# A minibinder on a Streptomyces nuclear transport factor 2 family protein

The binder covers a surface made of several helices and a neighbouring loop, where nonpolar side chains lie among charged ones. The target is a nuclear transport factor 2 family protein from Streptomyces, and the 68-residue binder meets it with helix 3, helix 4 and the loop between them. All structures and binding effects here are computed, not measured.

Target sequence: MSGSNAQLIKDHFAAKARFDRATILNQLTSDAKWWVPISGAQRGIATRPIEGGDTIADILTSTLSTQLYAKERTWTIEYVVADDTVGAAQVKLSTALAESGTPYENTYAYIFRFVDGKIAEIWEHLDTAYAFVLFDSAKTN

Starting binder: MSVLRYLIERLGDEAREALRDVDEDDLDDEEYEELRRIARSIPYFGDFFKPFLLRAVAEVIRRFRARR

Predicted complex (target, then binder):
Amino acid sequence: MSGSNAQLIKDHFAAKARFDRATILNQLTSDAKWWVPISGAQRGIATRPIEGGDTIADILTSTLSTQLYAKERTWTIEYVVADDTVGAAQVKLSTALAESGTPYENTYAYIFRFVDGKIAEIWEHLDTAYAFVLFDSAKTN
Amino acid sequence: MSVLRYLIERLGDEAREALRDVDEDDLDDEEYEELRRIARSIPYFGDFFKPFLLRAVAEVIRRFRARR
């Protein structure tokens, strides 16, 4: 149901903002895939894709999730649209780098694929040129 | 393979130092689960993220040591 999937997207960002593993896990298919930007994979940041609903939920909510970005973070949903199979959201992440406190604000475009009202694929797009300058400064610590 | 052994194998000497003198049986369920989640993440990250994985391990162990 398209309106239901648009709400699923909103609920997903709310769950991410509160580090709610159980809710995130329930929103994902067991074989869900998270497609990071190509340049992220090329720079050896993460594999493409990251696979598994359990793994995705862990990455988003575990102690690892607060090592690059500060725990204090805001996801602002600017646009969301979905039908039964595909959805899209433009969102802004407002936070800081965890170690230095340097402000980080980036706009993300997410494409979601749905199966039976659950997220099966997450395609993540962002200003990688901006992000990698800051990420490079963080990895040297 | 135990979670601590796996972390040392994948993350190397810095993880071995962070986990020094930690008995896996002394970890509470939450600490153990946090380490297991970090371990599950490792195959999906490259060398860039290794410092962040190590910081995550160190943070869990700092909490463990603080409660003893």
């Amino acid at each position: 149901m398209s309106g239901s999937n648009a709400q699923l997207i909103k609920d997903h960002f709310a769950a991410k903002a509160r580090f709610d593993r159980a809710t995130i896990l329930n929103q994902l298919t067991s074989d869900a895939k998270w497609w990071v930007p190509i340049s992220g994979a090329q720079r050896g940041i993460a594999t493409r894709p990251i696979e598994g609903g359990d793994t995705i939920a862990d990455i988003l909510t575990s102690t690892l999730s607060t090592q690059l970005y500060a725990k204090e973070r805001t996801w602002t949903i600017e646009y969301v649209v979905a039908d039964d199979t595909v959805g899209a959201a433009q969102v802004k992440l407002s936070t800081a780098l965890a170690e230095s406190g340097t402000p980080y604000e980036n706009t993300y475009a997410y494409i979601f694929r749905f199966v039976d009202g659950k997220i099966a694929e997450i395609w993540e797009h962002l200003d990688t040129a901006y992000a990698f300058v800051l990420f490079d400064s963080a990895k040297t610590n | 393979m135990s979670v601590l052994r796996y972390l040392i194998e994948r993350l190397g000497d810095e993880a071995r130092e962070a986990l020094r003198d930690v008995d896996e049986d002394d970890l509470d369920d939450e600490e153990y689960e946090e380490l297991r989640r970090i371990a599950r993440s490792i195959p999906y990250f490259g060398d860039f993220f290794k410092p962040f994985l190590l910081r995550a391990v160190a943070e869990v162990i700092r909490r463990f040591r603080a409660r003893r």

Each mutant is made from, and compared with, the working design, meaning the best so far. All mutations are in the binder.

## Helix 3, the loop and helix 4

Q: Does the pair S41A and F48Y make the binder stick better to the target?

A: Yes, predicted binding improves, and this becomes the working design. Loop residue Phe48 lies against the target's Ile45, Phe135 and Lys139. Tyr48 packs with target Phe132, Phe135 and Lys139 and hydrogen-bonds to Asp136, suggesting that its hydroxyl suits this polar edge. Position 41 only grazes the target either way, though neither mutation is tested alone.

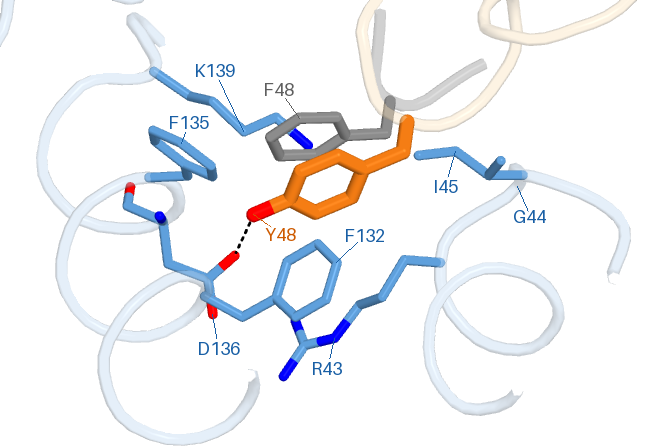
F48Y near target Phe132, Phe135 and Asp136, with the old side chain gray, the new one orange and target residues blue. Dashes in these pictures mark polar contacts in a single prediction; the text counts only contacts that most of the models share.

Q: What happens to binding when the binder carries Y44D?

A: It probably deteriorates sharply. Tyr44, in helix 3, rests on the target's Ile50 and Thr55, whereas the mutant cannot be placed reliably. A short, charged aspartate is presumably a poor substitute for a ring on this largely nonpolar spot.

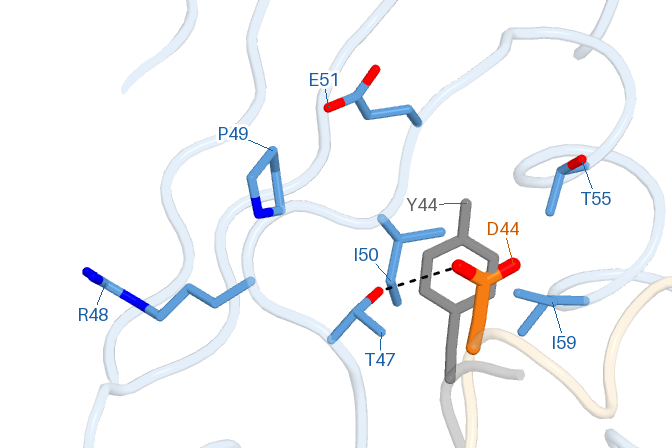
Y44D beside target Ile50, Glu51 and Thr55.

Q: What is the net effect of P51A with A56I?

A: A large predicted loss, with no dependable model of the complex. In helix 4, Pro51 just brushes target Lys139, and Ala56 sits against Thr63. A branched isoleucine may not fit there, but removing the proline could also matter.

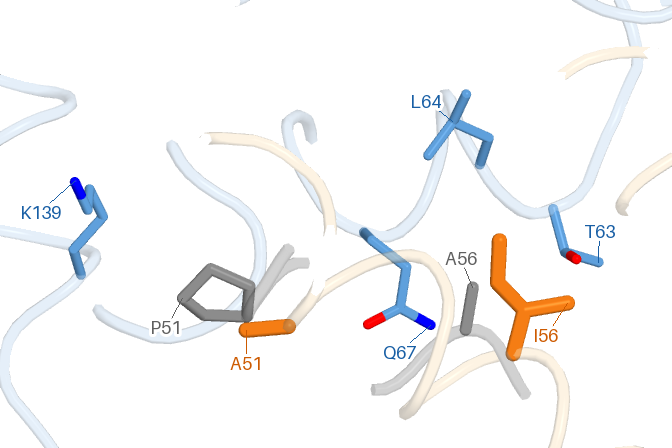
A56I and P51A with target Thr63, Leu64, Gln67 and Lys139.

Q: Weaker or stronger: the binder with Y44M and F52Q?

A: Much weaker, by prediction, and its position is uncertain. Flexible methionine replaces the ring on target Ile50, while polar glutamine replaces Phe52, which contacts target Gln67, Leu68, Ala138 and Lys139. Either lost ring could be responsible.

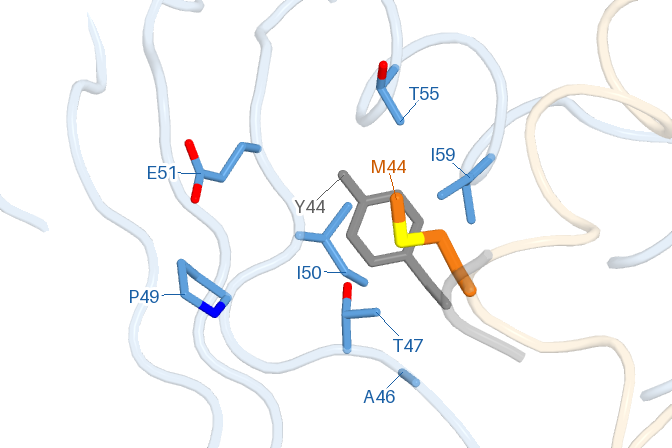
Y44M near target Ile50, Thr55 and Ile59.

Q: What do Y44F, Y48F and R55A together do to target engagement?

A: They probably weaken it greatly, and no trustworthy arrangement emerges. Both tyrosines lose their hydroxyls, including the one facing target Asp136. Alanine also cannot make the salt bridge from Arg55, in helix 4, to target Glu99. These effects cannot be separated.

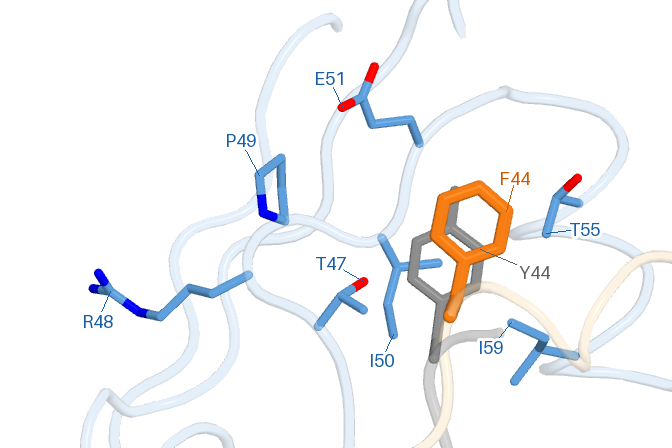
Y44F beside target Ile50, Glu51 and Thr55.

Q: Does Y44W strengthen binding?

A: No, predicted binding stays about the same, and Tyr44 is kept. Tryptophan preserves the packing on target Ile50 and Thr55, reaches Glu51 and makes a backbone hydrogen bond with Thr47. The site appears to accept a larger ring without rewarding it.

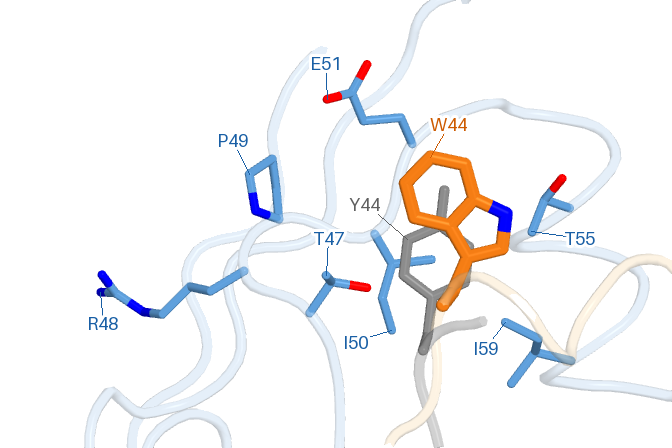
Y44W among target Thr47, Ile50, Glu51 and Thr55.

## The charged flanks

Q: Do R40N and R55E help the binder hold on?

A: No, they worsen predicted binding. Arg40, in helix 3, forms a salt bridge with target Asp58 and hydrogen-bonds to Thr55, while Asn40 manages only a hydrogen bond to Asp58. Glu55 still touches target Gln67 but cannot pair with Glu99. Giving up positive charge beside acidic residues is a plausible cause.

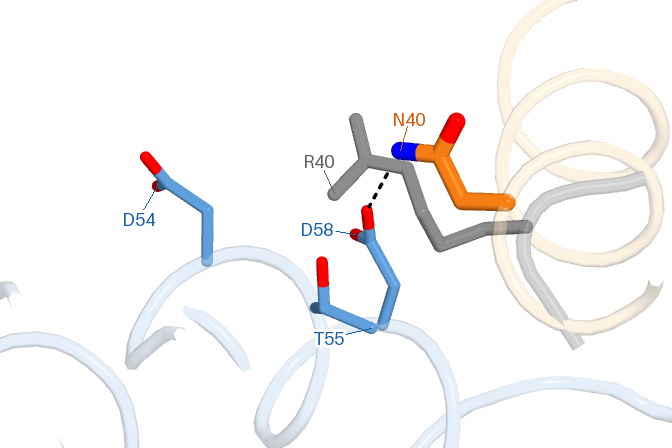
R40N facing target Asp54, Thr55 and Asp58.

Q: What happens with R36H, Y48F and R55V?

A: Binding probably falls steeply, and the binder has no reliable placement. The mutations remove the groups linking Arg36 to target Asp58, Tyr48 to Asp136 and Arg55 to Glu99. Y48F has now appeared twice in heavy losses, though never alone.

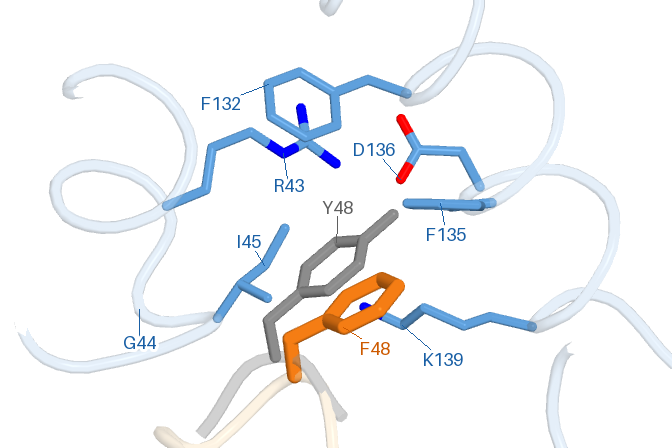
Y48F near target Phe132, Phe135 and Asp136.

## The nonpolar middle and its neighbours

Q: What is the net effect of F45L?

A: A predicted gain, so Leu45 enters the working design. Phe45, in helix 3, touches the target's Ile45, Ile59 and Leu64, while leucine keeps only Leu64. The binder's Tyr44, however, gains packing on target Arg48 and Pro49. The smaller side chain may let its neighbour settle differently.

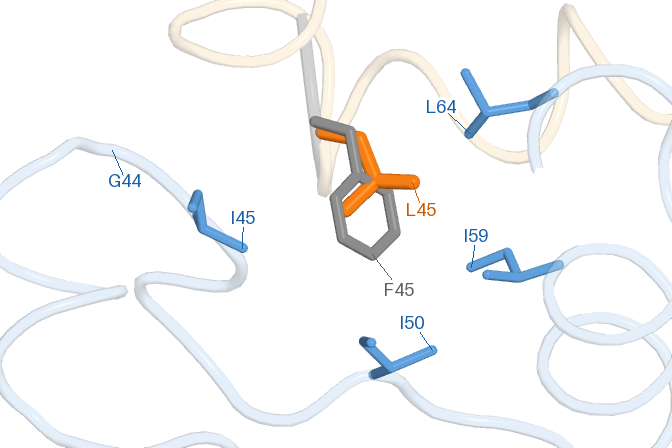
F45L among target Ile45, Ile59 and Leu64.

Q: Weaker or stronger with F52A?

A: Far weaker, as modelled. Of the target residues that Phe52 covers, alanine retains Leu68 and loses Gln67, Ala138 and Lys139. The binder's Tyr44 also leaves target Arg48 and Pro49. In this design, the ring seems to help seat the binder.

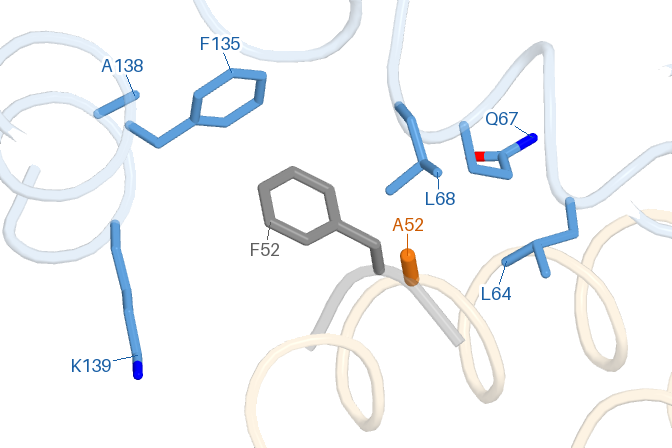
F52A with target Gln67, Leu68, Ala138 and Lys139.

Q: How should D47G with P51R affect engagement?

A: It probably becomes much weaker. Asp47, in the loop, has no steady contact, while Gly47 makes a backbone hydrogen bond with target Gly44. Arg51 pairs with target Glu99 but lies near the like-charged Lys139, which the binder's Tyr48 stops contacting. Repulsion or a looser loop may outweigh the new bonds.

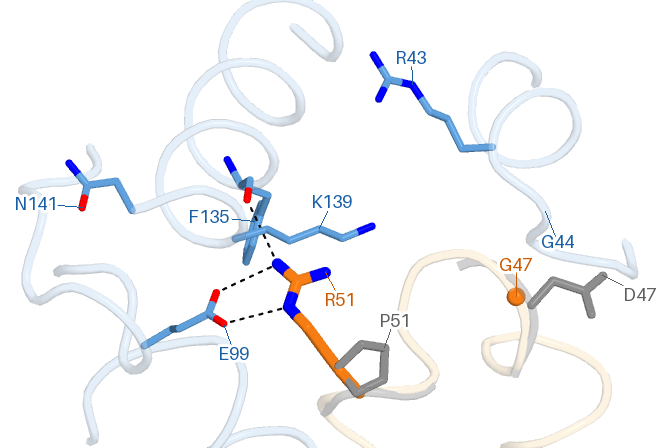
P51R and D47G with target Gly44, Glu99 and Lys139.

Q: Do R37E, Y48H and L53F strengthen binding?

A: No, it is predicted to be far weaker, with the binding geometry unresolved. R37E puts a negative charge where Arg37 pairs with target Asp58. His48 offers a smaller ring to the target's Phe132 and Phe135, and Phe53 adds bulk where leucine meets target Leu64. Any of these could hurt.

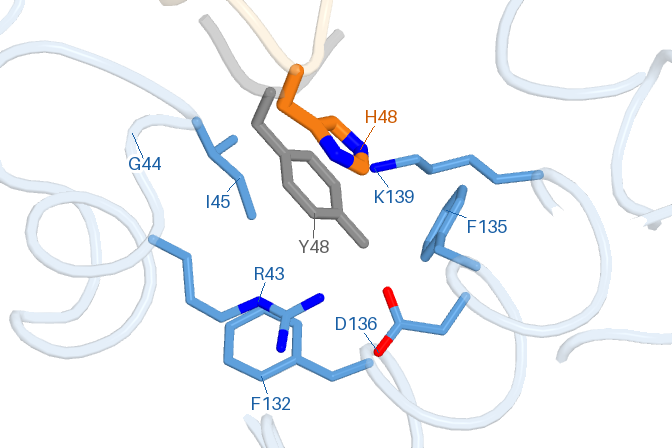
Y48H beside target Phe132, Phe135 and Asp136.

Q: Does the binder stick better with A56L and V60F?

A: No, predicted binding is much worse, and no credible complex forms. Ala56 packs against target Thr63, which Val60 only skims. Both replacements are larger, so helix 4 may be crowded off the surface.

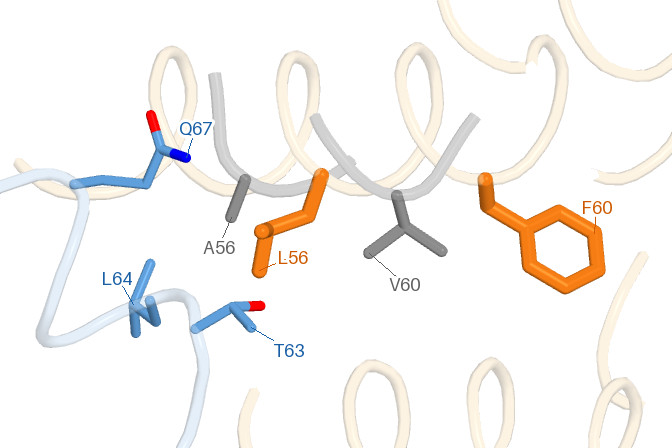
A56L and V60F opposite target Thr63, Leu64 and Gln67.

Q: What happens when L45F, P51R and F52A are combined?

A: Binding probably improves, and all three pass into the working design. The restored Phe45 extends beyond target Leu64 to Ile45, Ile50 and Ile59. Arg51 rests on target Asn141 instead of Lys139, and Ala52 keeps only Leu68.

Each of these changes goes against an earlier result, so their effects evidently depend on their surroundings. The ring at 45 may compensate for the one lost at 52, but the contacts do not settle this.

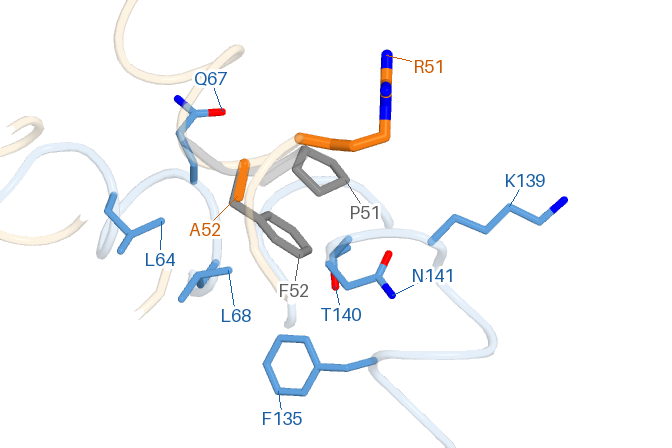
F52A and P51R with target Leu68, Lys139 and Asn141.

Q: What is the net effect of E34S and A56H?

A: A large expected loss, without a dependable placement. Glu34 hydrogen-bonds to target Thr63, and Ala56 packs on the same residue. Serine may be too short or histidine too big. Every enlargement at 56 has accompanied a heavy loss, though always alongside another mutation.

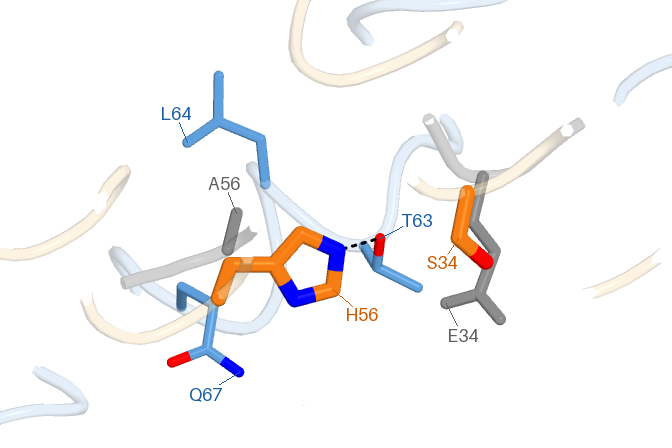
A56H and E34S around target Thr63.

## The polar rim and adjoining packing

Q: Weaker or stronger with R40M?

A: Weaker, in the prediction. Arg40 now forms salt bridges with target Asp54 and Asp58 and hydrogen-bonds to Thr55, whereas methionine merely packs on Thr55. Since it is long but uncharged, this lone mutation suggests that positive charge matters here.

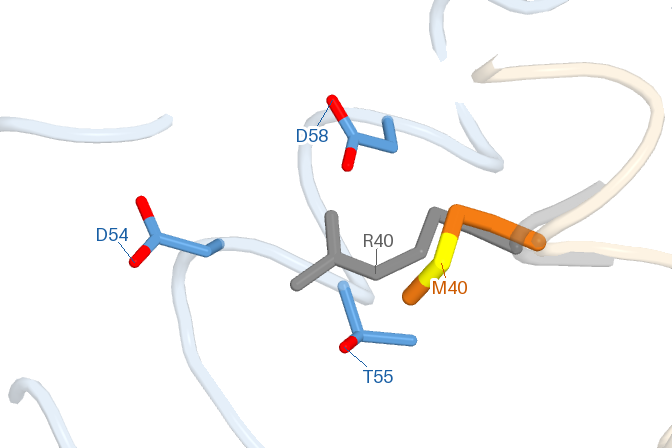
R40M facing target Asp54, Thr55 and Asp58.

Q: What should I38L with R40K do to engagement?

A: Probably strengthen it, and both join the working design. In helix 3, Ile38 touches target Thr63, while Leu38 reaches the more nonpolar Leu64. Lys40 gives up target Asp54 and Thr55 but keeps the Asp58 salt bridge, and the binder's Arg37 gains a hydrogen bond to target Thr61. Better packing with the charge preserved could explain it, though neither mutation is isolated.

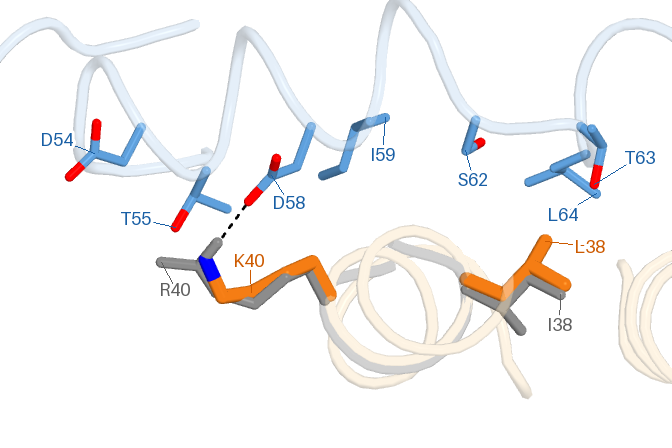
R40K and I38L with target Asp58, Thr63 and Leu64.

Q: Does R55T strengthen binding?

A: No, modelled binding is about level, and Arg55 stays. Threonine still packs on target Gln67 but loses arginine's hydrogen bonding there and its salt bridge to Glu99. Those links appear dispensable in this design, which cautions against blaming position 55 for earlier losses.

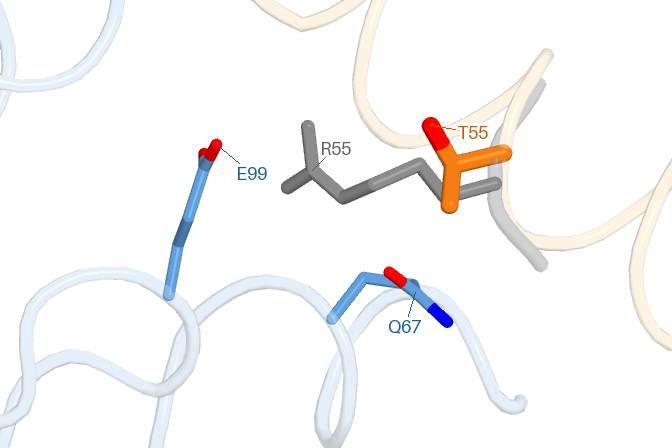
R55T beside target Gln67 and Glu99.

Q: Do R36K, F45I and L53M give a tighter hold?

A: No, predicted binding is far worse. Lys36 has no steady contact where Arg36 pairs with target Asp58. The binder's Ile45 scarcely reaches the patch that Phe45 fills, while Met53 still meets target Leu64. The changes at 36 and 45 look the likelier causes, but remain unseparated.

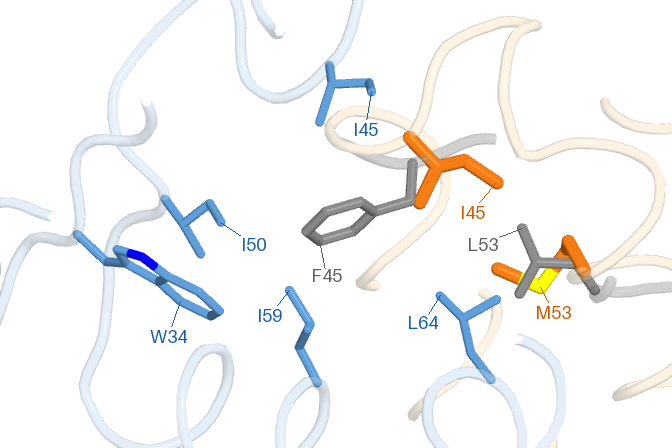
F45I and L53M near target Ile45, Ile50, Ile59 and Leu64.

## What the target wants

The best design carries I38L, R40K, S41A, F48Y, P51R and F52A. It is predicted to bind far better than the start, with a confidently modelled interface.

Final binder: MSVLRYLIERLGDEAREALRDVDEDDLDDEEYEELRRLAKAIPYFGDYFKRALLRAVAEVIRRFRARR

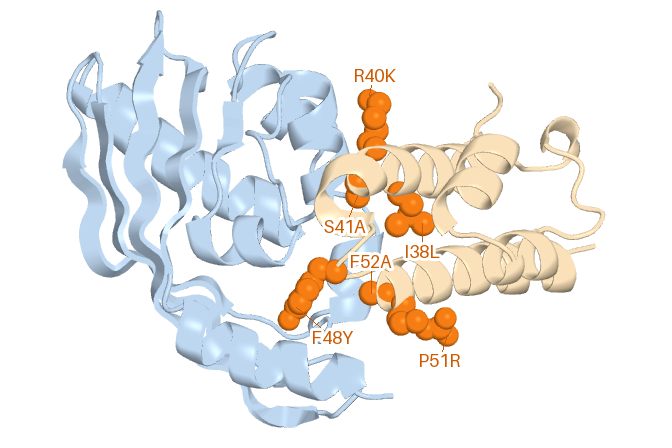
The final complex, with the target pale blue, the binder pale orange and side chains that differ from the start as orange spheres.

The predictions favor a nonpolar centre with polar edges. Binder position 44 takes tyrosine or tryptophan over target Ile50. Phe45, Leu38 and Leu53 gather on target Leu64, although leucine at 45 does better in an earlier setting. Tyr48 suits the place where target Phe132 and Phe135 meet Asp136. Around target Asp58, the favored design has arginines at 36 and 37 and a positive residue at 40, while position 55 tolerates threonine.

The predictions argue against aspartate at 44, an uncharged residue at 40 and, less directly, bulk at 56 or loss of the hydroxyl at 48. Shrinking Phe52 is costly alone and succeeds here only together with Phe45 and Arg51, so those positions are best judged as a group.